The target is a DC1 domain-containing protein from Malvaceae.

Target sequence: MSRWTKRKMPKHHTYFPLRPCVKHYSHNHPLRPIDQIQEDEELVCSGCGLRVIGSTLMCTKSDCDFLLHKSCFKLNPLLLHQSHPNHFLQLLPTPPHNANFFICDACNDYGTGFDYHCSLCKFNLHVGCSRLPKTVNHMDHQHLLTLYYSFSCIDHNITSFVCDACGQHIENKLWVYYCDKCDYGIHSRCTIPQCTDHIYDSV

Starting minibinder sequence: MKTEIITVNGKEFKVAIEDQGDTKYAQVDNAETGDIVMTIDLITKKVSYSRFEEDMTDEEKAENKEIYKEVLKLN

In silico complex, binder last:
Amino acid sequence: MSRWTKRKMPKHHTYFPLRPCVKHYSHNHPLRPIDQIQEDEELVCSGCGLRVIGSTLMCTKSDCDFLLHKSCFKLNPLLLHQSHPNHFLQLLPTPPHNANFFICDACNDYGTGFDYHCSLCKFNLHVGCSRLPKTVNHMDHQHLLTLYYSFSCIDHNITSFVCDACGQHIENKLWVYYCDKCDYGIHSRCTIPQCTDHIYDSV
Amino acid sequence: MKTEIITVNGKEFKVAIEDQGDTKYAQVDNAETGDIVMTIDLITKKVSYSRFEEDMTDEEKAENKEIYKEVLKLN
Repeated sequence: MSRWTKRKMPKHHTYFPLRPCVKHYSHNHPLRPIDQIQEDEELVCSGCGLRVIGSTLMCTKSDCDFLLHKSCFKLNPLLLHQSHPNHFLQLLPTPPHNANFFICDACNDYGTGFDYHCSLCKFNLHVGCSRLPKTVNHMDHQHLLTLYYSFSCIDHNITSFVCDACGQHIENKLWVYYCDKCDYGIHSRCTIPQCTDHIYDSV
Repeated sequence: MKTEIITVNGKEFKVAIEDQGDTKYAQVDNAETGDIVMTIDLITKKVSYSRFEEDMTDEEKAENKEIYKEVLKLN
């Protein structure tokens, strides 16, 4: 701990901030850009919930562990997403109301950070789910998989599907990556998510 | 919600506008690629661009300013 600090700051001198603090509407304390986050520090972005390596924006208060990817800092506060085409989603910094979490309509998993939310429809998306590509290459399948927002968009006669990656059922209303040429489909979360965000905000 | 097509520098952009009284928003997508270009709070006039400023050329920034002006004319 102290050895790392002393390497960056001369022993008997206090450097003023090397980089200016910035404000973000998601957090009530200033954030500071930090470029040297190591993989073994196991830090997680407060917005998207994914690991942070390399550069981040970190809260300046000592008792606060809030931090964001650079890309999460730049997220649009408004989003018209094809999965919810009739209303804009608003980026909420925390789950709405008094809830400690939301349930993502794409994957049915909990979210505790940023929520792309429609209050009229009570529709919620993880940041990561909102950024899922329309097509992906998956290691175990030679054809492109296309993102569908439900099985009813593929075939009205399918009420459930077994994920070809993990072997678990995919609920009918959840998003699915599906091969248009084969009967091969997987959970949206069974692909490699956010590889571009994981690679140091693509310097 | 209403949608319009605008043309800037020979490129087409799809503009979606939602007006809910005390909130009014626009999203601009590239009509060819479907990629989001910007979102605008039409009440506060605040704009968010989808690309980082450091990744944009001066020509791209000028084009984005023209797109913004055209969207405001629709309002």

Every structure and every change in binding described here is a prediction, and none is a measurement.

## Mutant 1: Y25E

Y25, on the binder's third strand, rests against the target's L78 and F88. Y25E trades its aromatic ring for a flexible, negatively charged side chain.

The calculation has no real preference, so the starting sequence remains the working design. E25 lies against the same target residues. Its methylene groups may supply enough nonpolar surface to stand in for the ring.

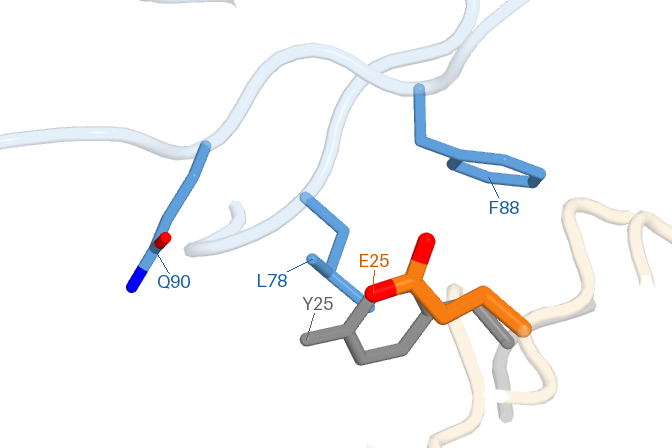
Y25E beside the target's L78, F88 and Q90, with the old side chain in gray, the new one in orange and target residues in blue. Here and below, any dashes link polar atoms that lie close in one sampled model; the text counts only contacts that most of the models share.

## Mutant 2: Y49P

Y49P puts a proline into the binder's fifth strand, where the tyrosine only grazes the target's K74 and N76.

By the model, this mutant is about as likely to bind as the working design, and it is not kept. P49 retains a faint contact with N76. Proline often disrupts strands because it restricts the backbone and lacks an amide hydrogen, but this spot appears to accommodate it.

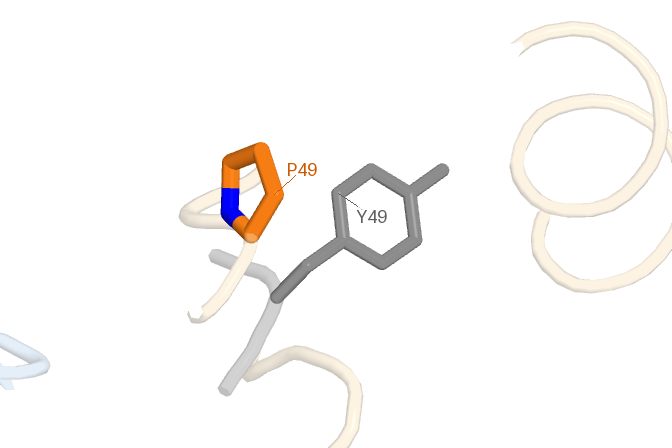
Y49P on the binder, with no target residue near enough to be drawn.

## Mutant 3: Q27M

Q27, on the binder's third strand, hydrogen-bonds to the backbone of the target's L80 and nestles against L80 and F88. Q27M substitutes a nonpolar side chain of similar length.

The mutation is strongly disfavored by the calculation and is dropped. The model can no longer place the binder reliably, so there are no new contacts to interpret. Methionine might seem a natural neighbor for leucine and phenylalanine, but it lacks glutamine's amide, and losing the hydrogen bond is a likely cause.

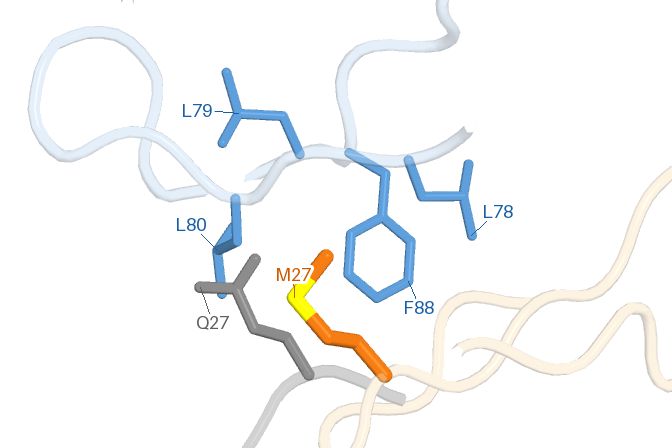
Q27M with the target's L78, L79, L80 and F88.

## Mutant 4: T39V

On the binder's fourth strand, T39 sits against the target's N76 and L78. T39V keeps the branched shape while replacing a hydroxyl with a methyl group.

This is predicted to destabilize the complex severely, and threonine stays. The binder's position on the target becomes uncertain. Since the two side chains are nearly the same size, the hydroxyl probably matters, perhaps as a polar neighbor for N76. T39 shows no hydrogen bond to the target, though, so the contacts do not fully explain the loss.

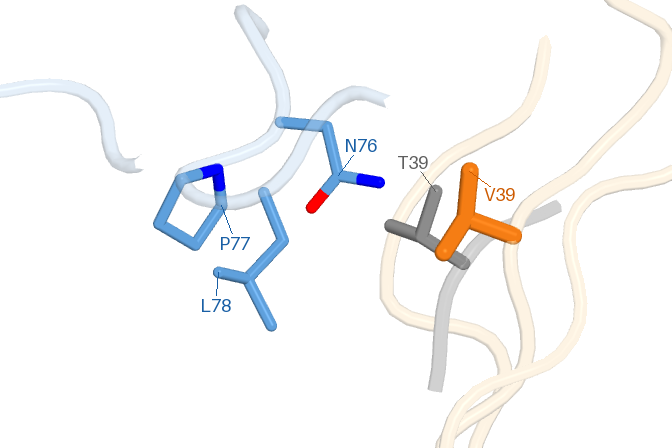
T39V next to the target's N76, P77 and L78.

## Mutant 5: Q27N

Q27N shortens the binder's glutamine by one methylene. It preserves the amide group, which in Q27 bonds to the target's L80 backbone while the side chain leans on L80 and F88.

The mutant is far less likely to bind, by the model, and is set aside. No dependable arrangement of the complex emerges. An amide alone is apparently not enough: it may need glutamine's full reach to meet the target backbone.

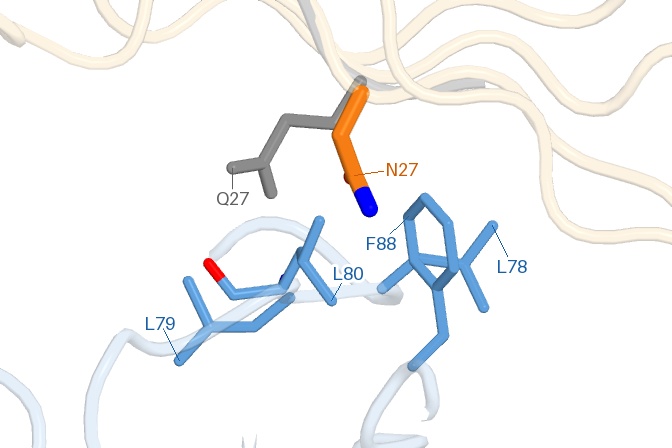
Q27N overlaid on the working design's pose, near the target's L78, L79, L80 and F88.

## Mutant 6: Q27N+F52L

Here Q27N, at the contact with the target's L80 and F88, is paired with F52L. The binder's F52 lies in a loop against the target's K70, S71 and K74, and leucine is a smaller nonpolar replacement.

The calculation strongly disfavors the pair, and neither mutation is kept. Again the binder has no well-defined placement. Q27N causes a large loss by itself, so this result says little about whether position 52 needs a ring.

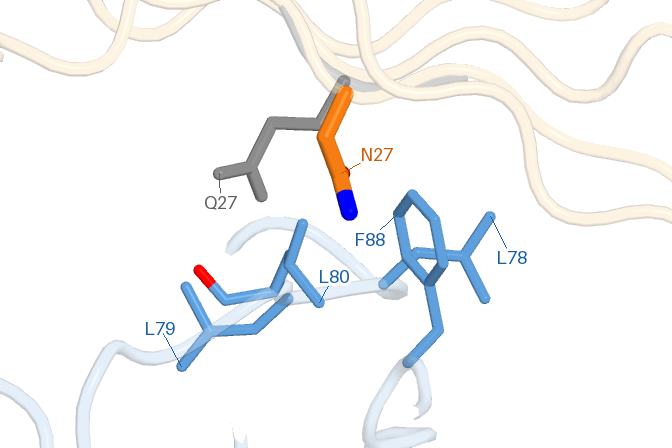
Q27N from the double mutant, superimposed on the working design's pose with the target's L78, L79, L80 and F88.

## Mutant 7: Q27V

Q27V puts a short, branched hydrocarbon where the binder's glutamine touches the target's F88 and bonds to the L80 backbone.

A large destabilization of the complex is predicted, so the working design is unchanged. The model offers no trustworthy binding geometry. Valine has neither the length nor the polar tip of glutamine, which fits the idea that this position needs both.

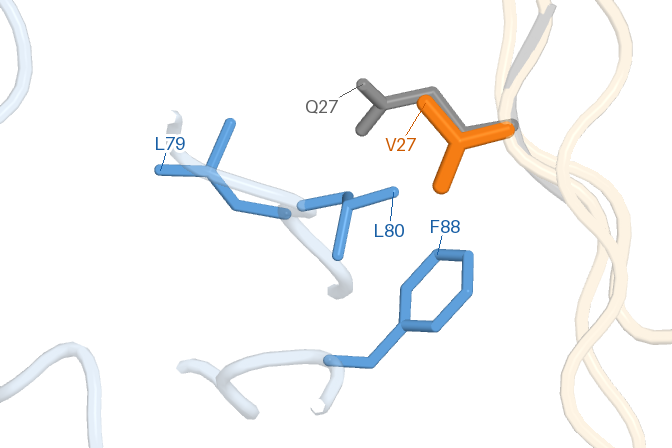
Q27V placed on the working design's pose beside the target's L79, L80 and F88.

## Mutant 8: Y25E+I40V

Y25E returns, altering the binder residue that lies on the target's L78 and F88. With it comes I40V, which trims a carbon from a fourth-strand residue that just brushes L78.

The combination is disfavored by the calculation and is not adopted. E25 still meets L78 and F88, and V40 still skims L78, so the contacts offer no clear explanation. Because Y25E alone is neutral, the cost probably comes from I40V or from the pairing, possibly through looser packing within the binder.

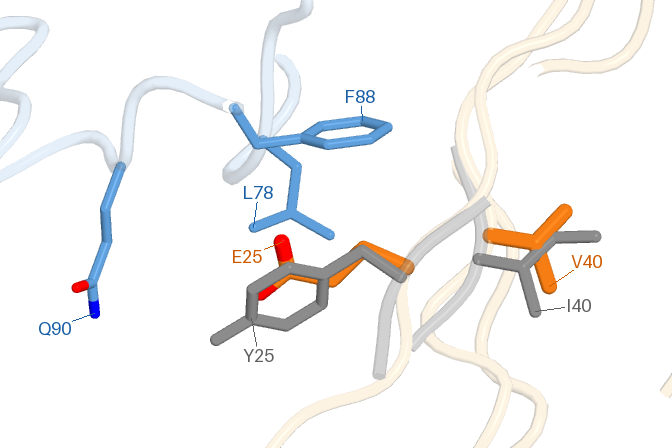
Y25E+I40V with the target's L78, F88 and Q90.

## Mutant 9: A16I

A16, on the binder's second strand, makes only glancing contact with the target's L80 and F88. A16I gives it a larger nonpolar side chain that branches right next to the backbone.

By the model, binding becomes much less likely, and the mutation is discarded. I16 does settle against L80, although the light touch on F88 disappears. These contacts hardly account for so large a loss. One possibility is that a branch so close to the backbone crowds neighboring residues.

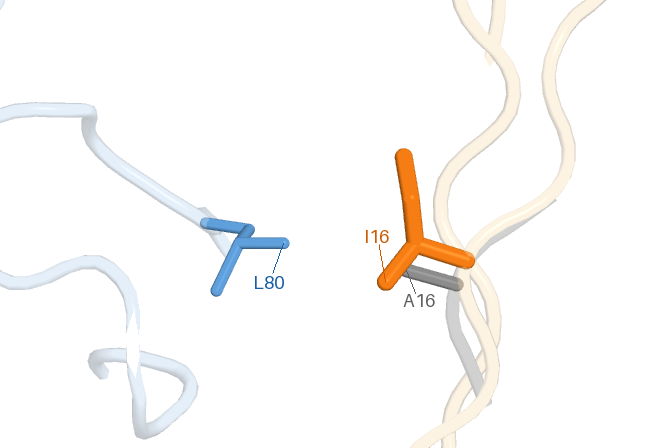
A16I beside the target's L80.

## Mutant 10: Q27Y

Q27Y replaces the binder's glutamine, with its bond to the target's L80 backbone and its contact with F88, by a ring carrying a hydroxyl.

The change is predicted to destabilize the complex greatly, and Q27 is retained. Where the binder would sit is unclear. Tyrosine can form hydrogen bonds, but its bulky, rigid ring probably cannot put the hydroxyl where the amide was.

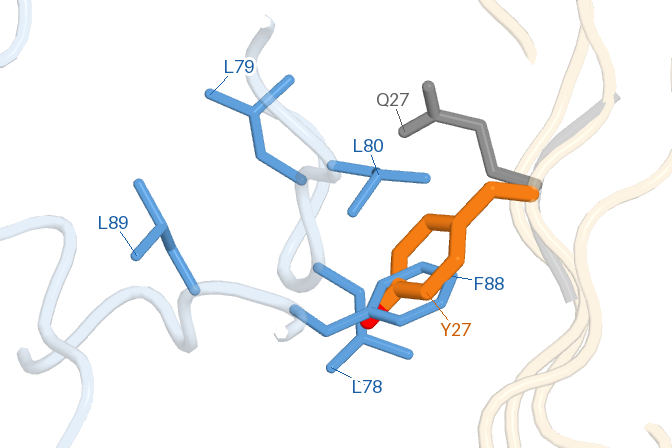
Q27Y overlaid on the working design's pose, among the target's L78, L79, L80, F88 and L89.

## Mutant 11: I36Y

The binder's I36 sits in a loop, in marginal contact with the target's N76 and L79. I36Y introduces a longer, aromatic side chain.

This mutant is heavily disfavored by the calculation and goes no further. The model does not settle on a credible complex. Tyrosine may crowd the target or disturb the binder's own loop, but the slight original contacts leave the cause open.

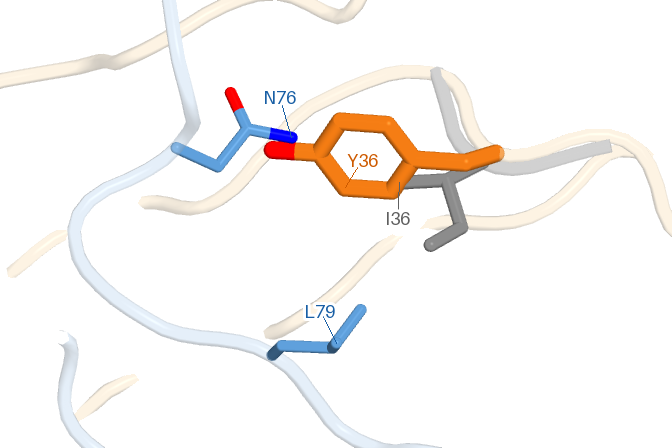
I36Y mapped onto the working design's pose near the target's N76 and L79.

## Mutant 12: E18I+Q27I

E18, on the binder's second strand, touches the target's F88 and hydrogen-bonds to its backbone, much as Q27 does with L80. E18I+Q27I turns both polar side chains into hydrocarbons.

The double mutant is far less likely to bind, by the model, and both original residues stay. No reliable bound structure is found. Isoleucine's side chain can make neither hydrogen bond, which is a plausible reason. However, every other replacement of Q27 is also very costly, so the effect of E18I cannot be separated out.

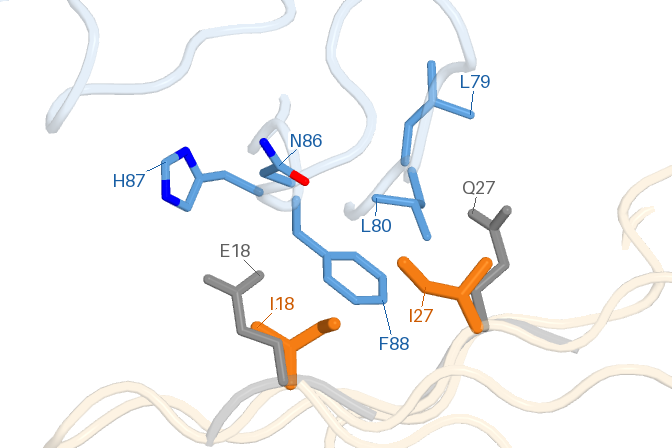
E18I+Q27I set on the working design's pose with the target's L79, L80, N86, H87 and F88.

## Mutant 13: A16Y+T44N

A16Y places an aromatic ring where the binder's alanine lightly touches the target's L80 and F88. T44N changes a binder loop residue that has no lasting contact with the target.

Together they are predicted to stabilize the complex, and this mutant becomes the working design. Y16 rests against L80, while N44 makes no consistent contact with the target.

The added packing makes A16Y the tempting explanation, but neither mutation is tested alone. Isoleucine at position 16 also reaches L80 and fares badly, so that contact cannot be the whole story. Tyrosine, unbranched at its first side-chain carbon, may fit with less crowding, or N44 may help the binder's loop.

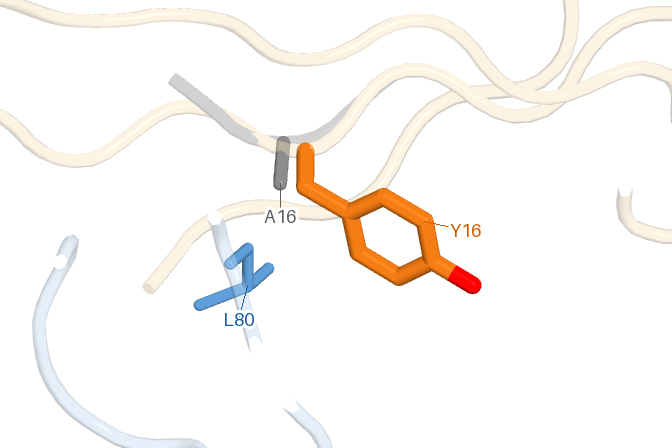
A16Y beside the target's L80.

## Mutant 14: R51K

On the working design, which now carries A16Y+T44N, R51K swaps one positive side chain for another. The binder's R51 lies in a loop and only just reaches the target's K74.

Predicted stability is essentially unchanged, and arginine stays. K51 has no persistent contact with the target, which suggests that the brush with K74 contributes little.

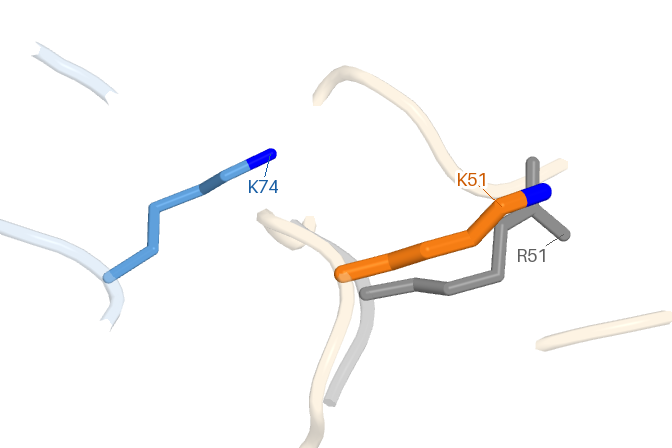
R51K near the target's K74.

## Mutant 15: S48H

In the working design, S48 on the fifth strand hydrogen-bonds to the target's N76 and lies against P77. S48H replaces its hydroxyl with a larger polar ring.

The calculation strongly favors this mutation, and it joins the working design. H48 hydrogen-bonds to the backbone of the target's K74 and fits against K74, N76 and P77. Histidine probably gains by covering more target surface than serine while exchanging the bond to N76 for a new one.

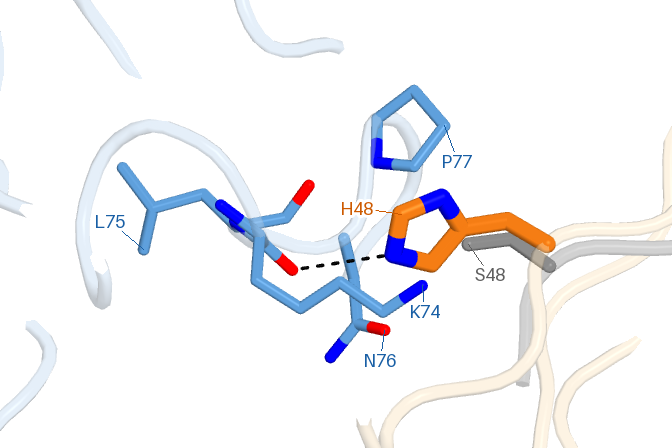
S48H with the target's K74, L75, N76 and P77.

## What this target wants

The best design overall is A16Y+T44N+S48H, which is far more likely to bind than the starting design, by the model, and has a confidently predicted interface.

Final sequence: MKTEIITVNGKEFKVYIEDQGDTKYAQVDNAETGDIVMTIDLINKKVHYSRFEEDMTDEEKAENKEIYKEVLKLN

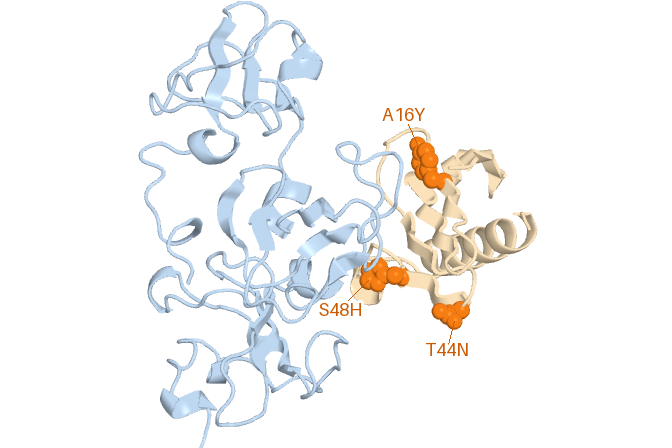
The whole final complex, with the target in pale blue, the binder in pale orange and the side chains that differ from the start as orange spheres.

The predictions favor a binder that covers the target's nonpolar loop residues L78, L80 and F88 while hydrogen-bonding to the nearby backbone. The clearest preference is glutamine at binder position 27, whose length and amide appear suited to the L80 backbone. The binder's E18 makes a similar bond to F88, though it is never tested alone. Around them, M1, Y16 and Y25 supply packing. Position 25 also accepts glutamate, and tyrosine at 16 is favored in company with N44.

Along the target's K70 to P77 stretch, the predictions favor threonine at binder position 39 and histidine at 48, both of which combine polarity with close packing. In the final model, the binder's Y49 also makes a backbone hydrogen bond to K74, S50 bonds to N76, F52 lies against K70, F73 and K74, and E54 forms a salt bridge with K70. How much each of those adds is not established.

The calculation argues against replacing the binder's Q27, removing the hydroxyl of T39, putting isoleucine at 16 or tyrosine at 36, and combining Y25E with I40V. More hydrocarbon is not automatically favored, even beside a nonpolar patch. The better predicted designs add contact while keeping the polar side chains that reach the target's backbone.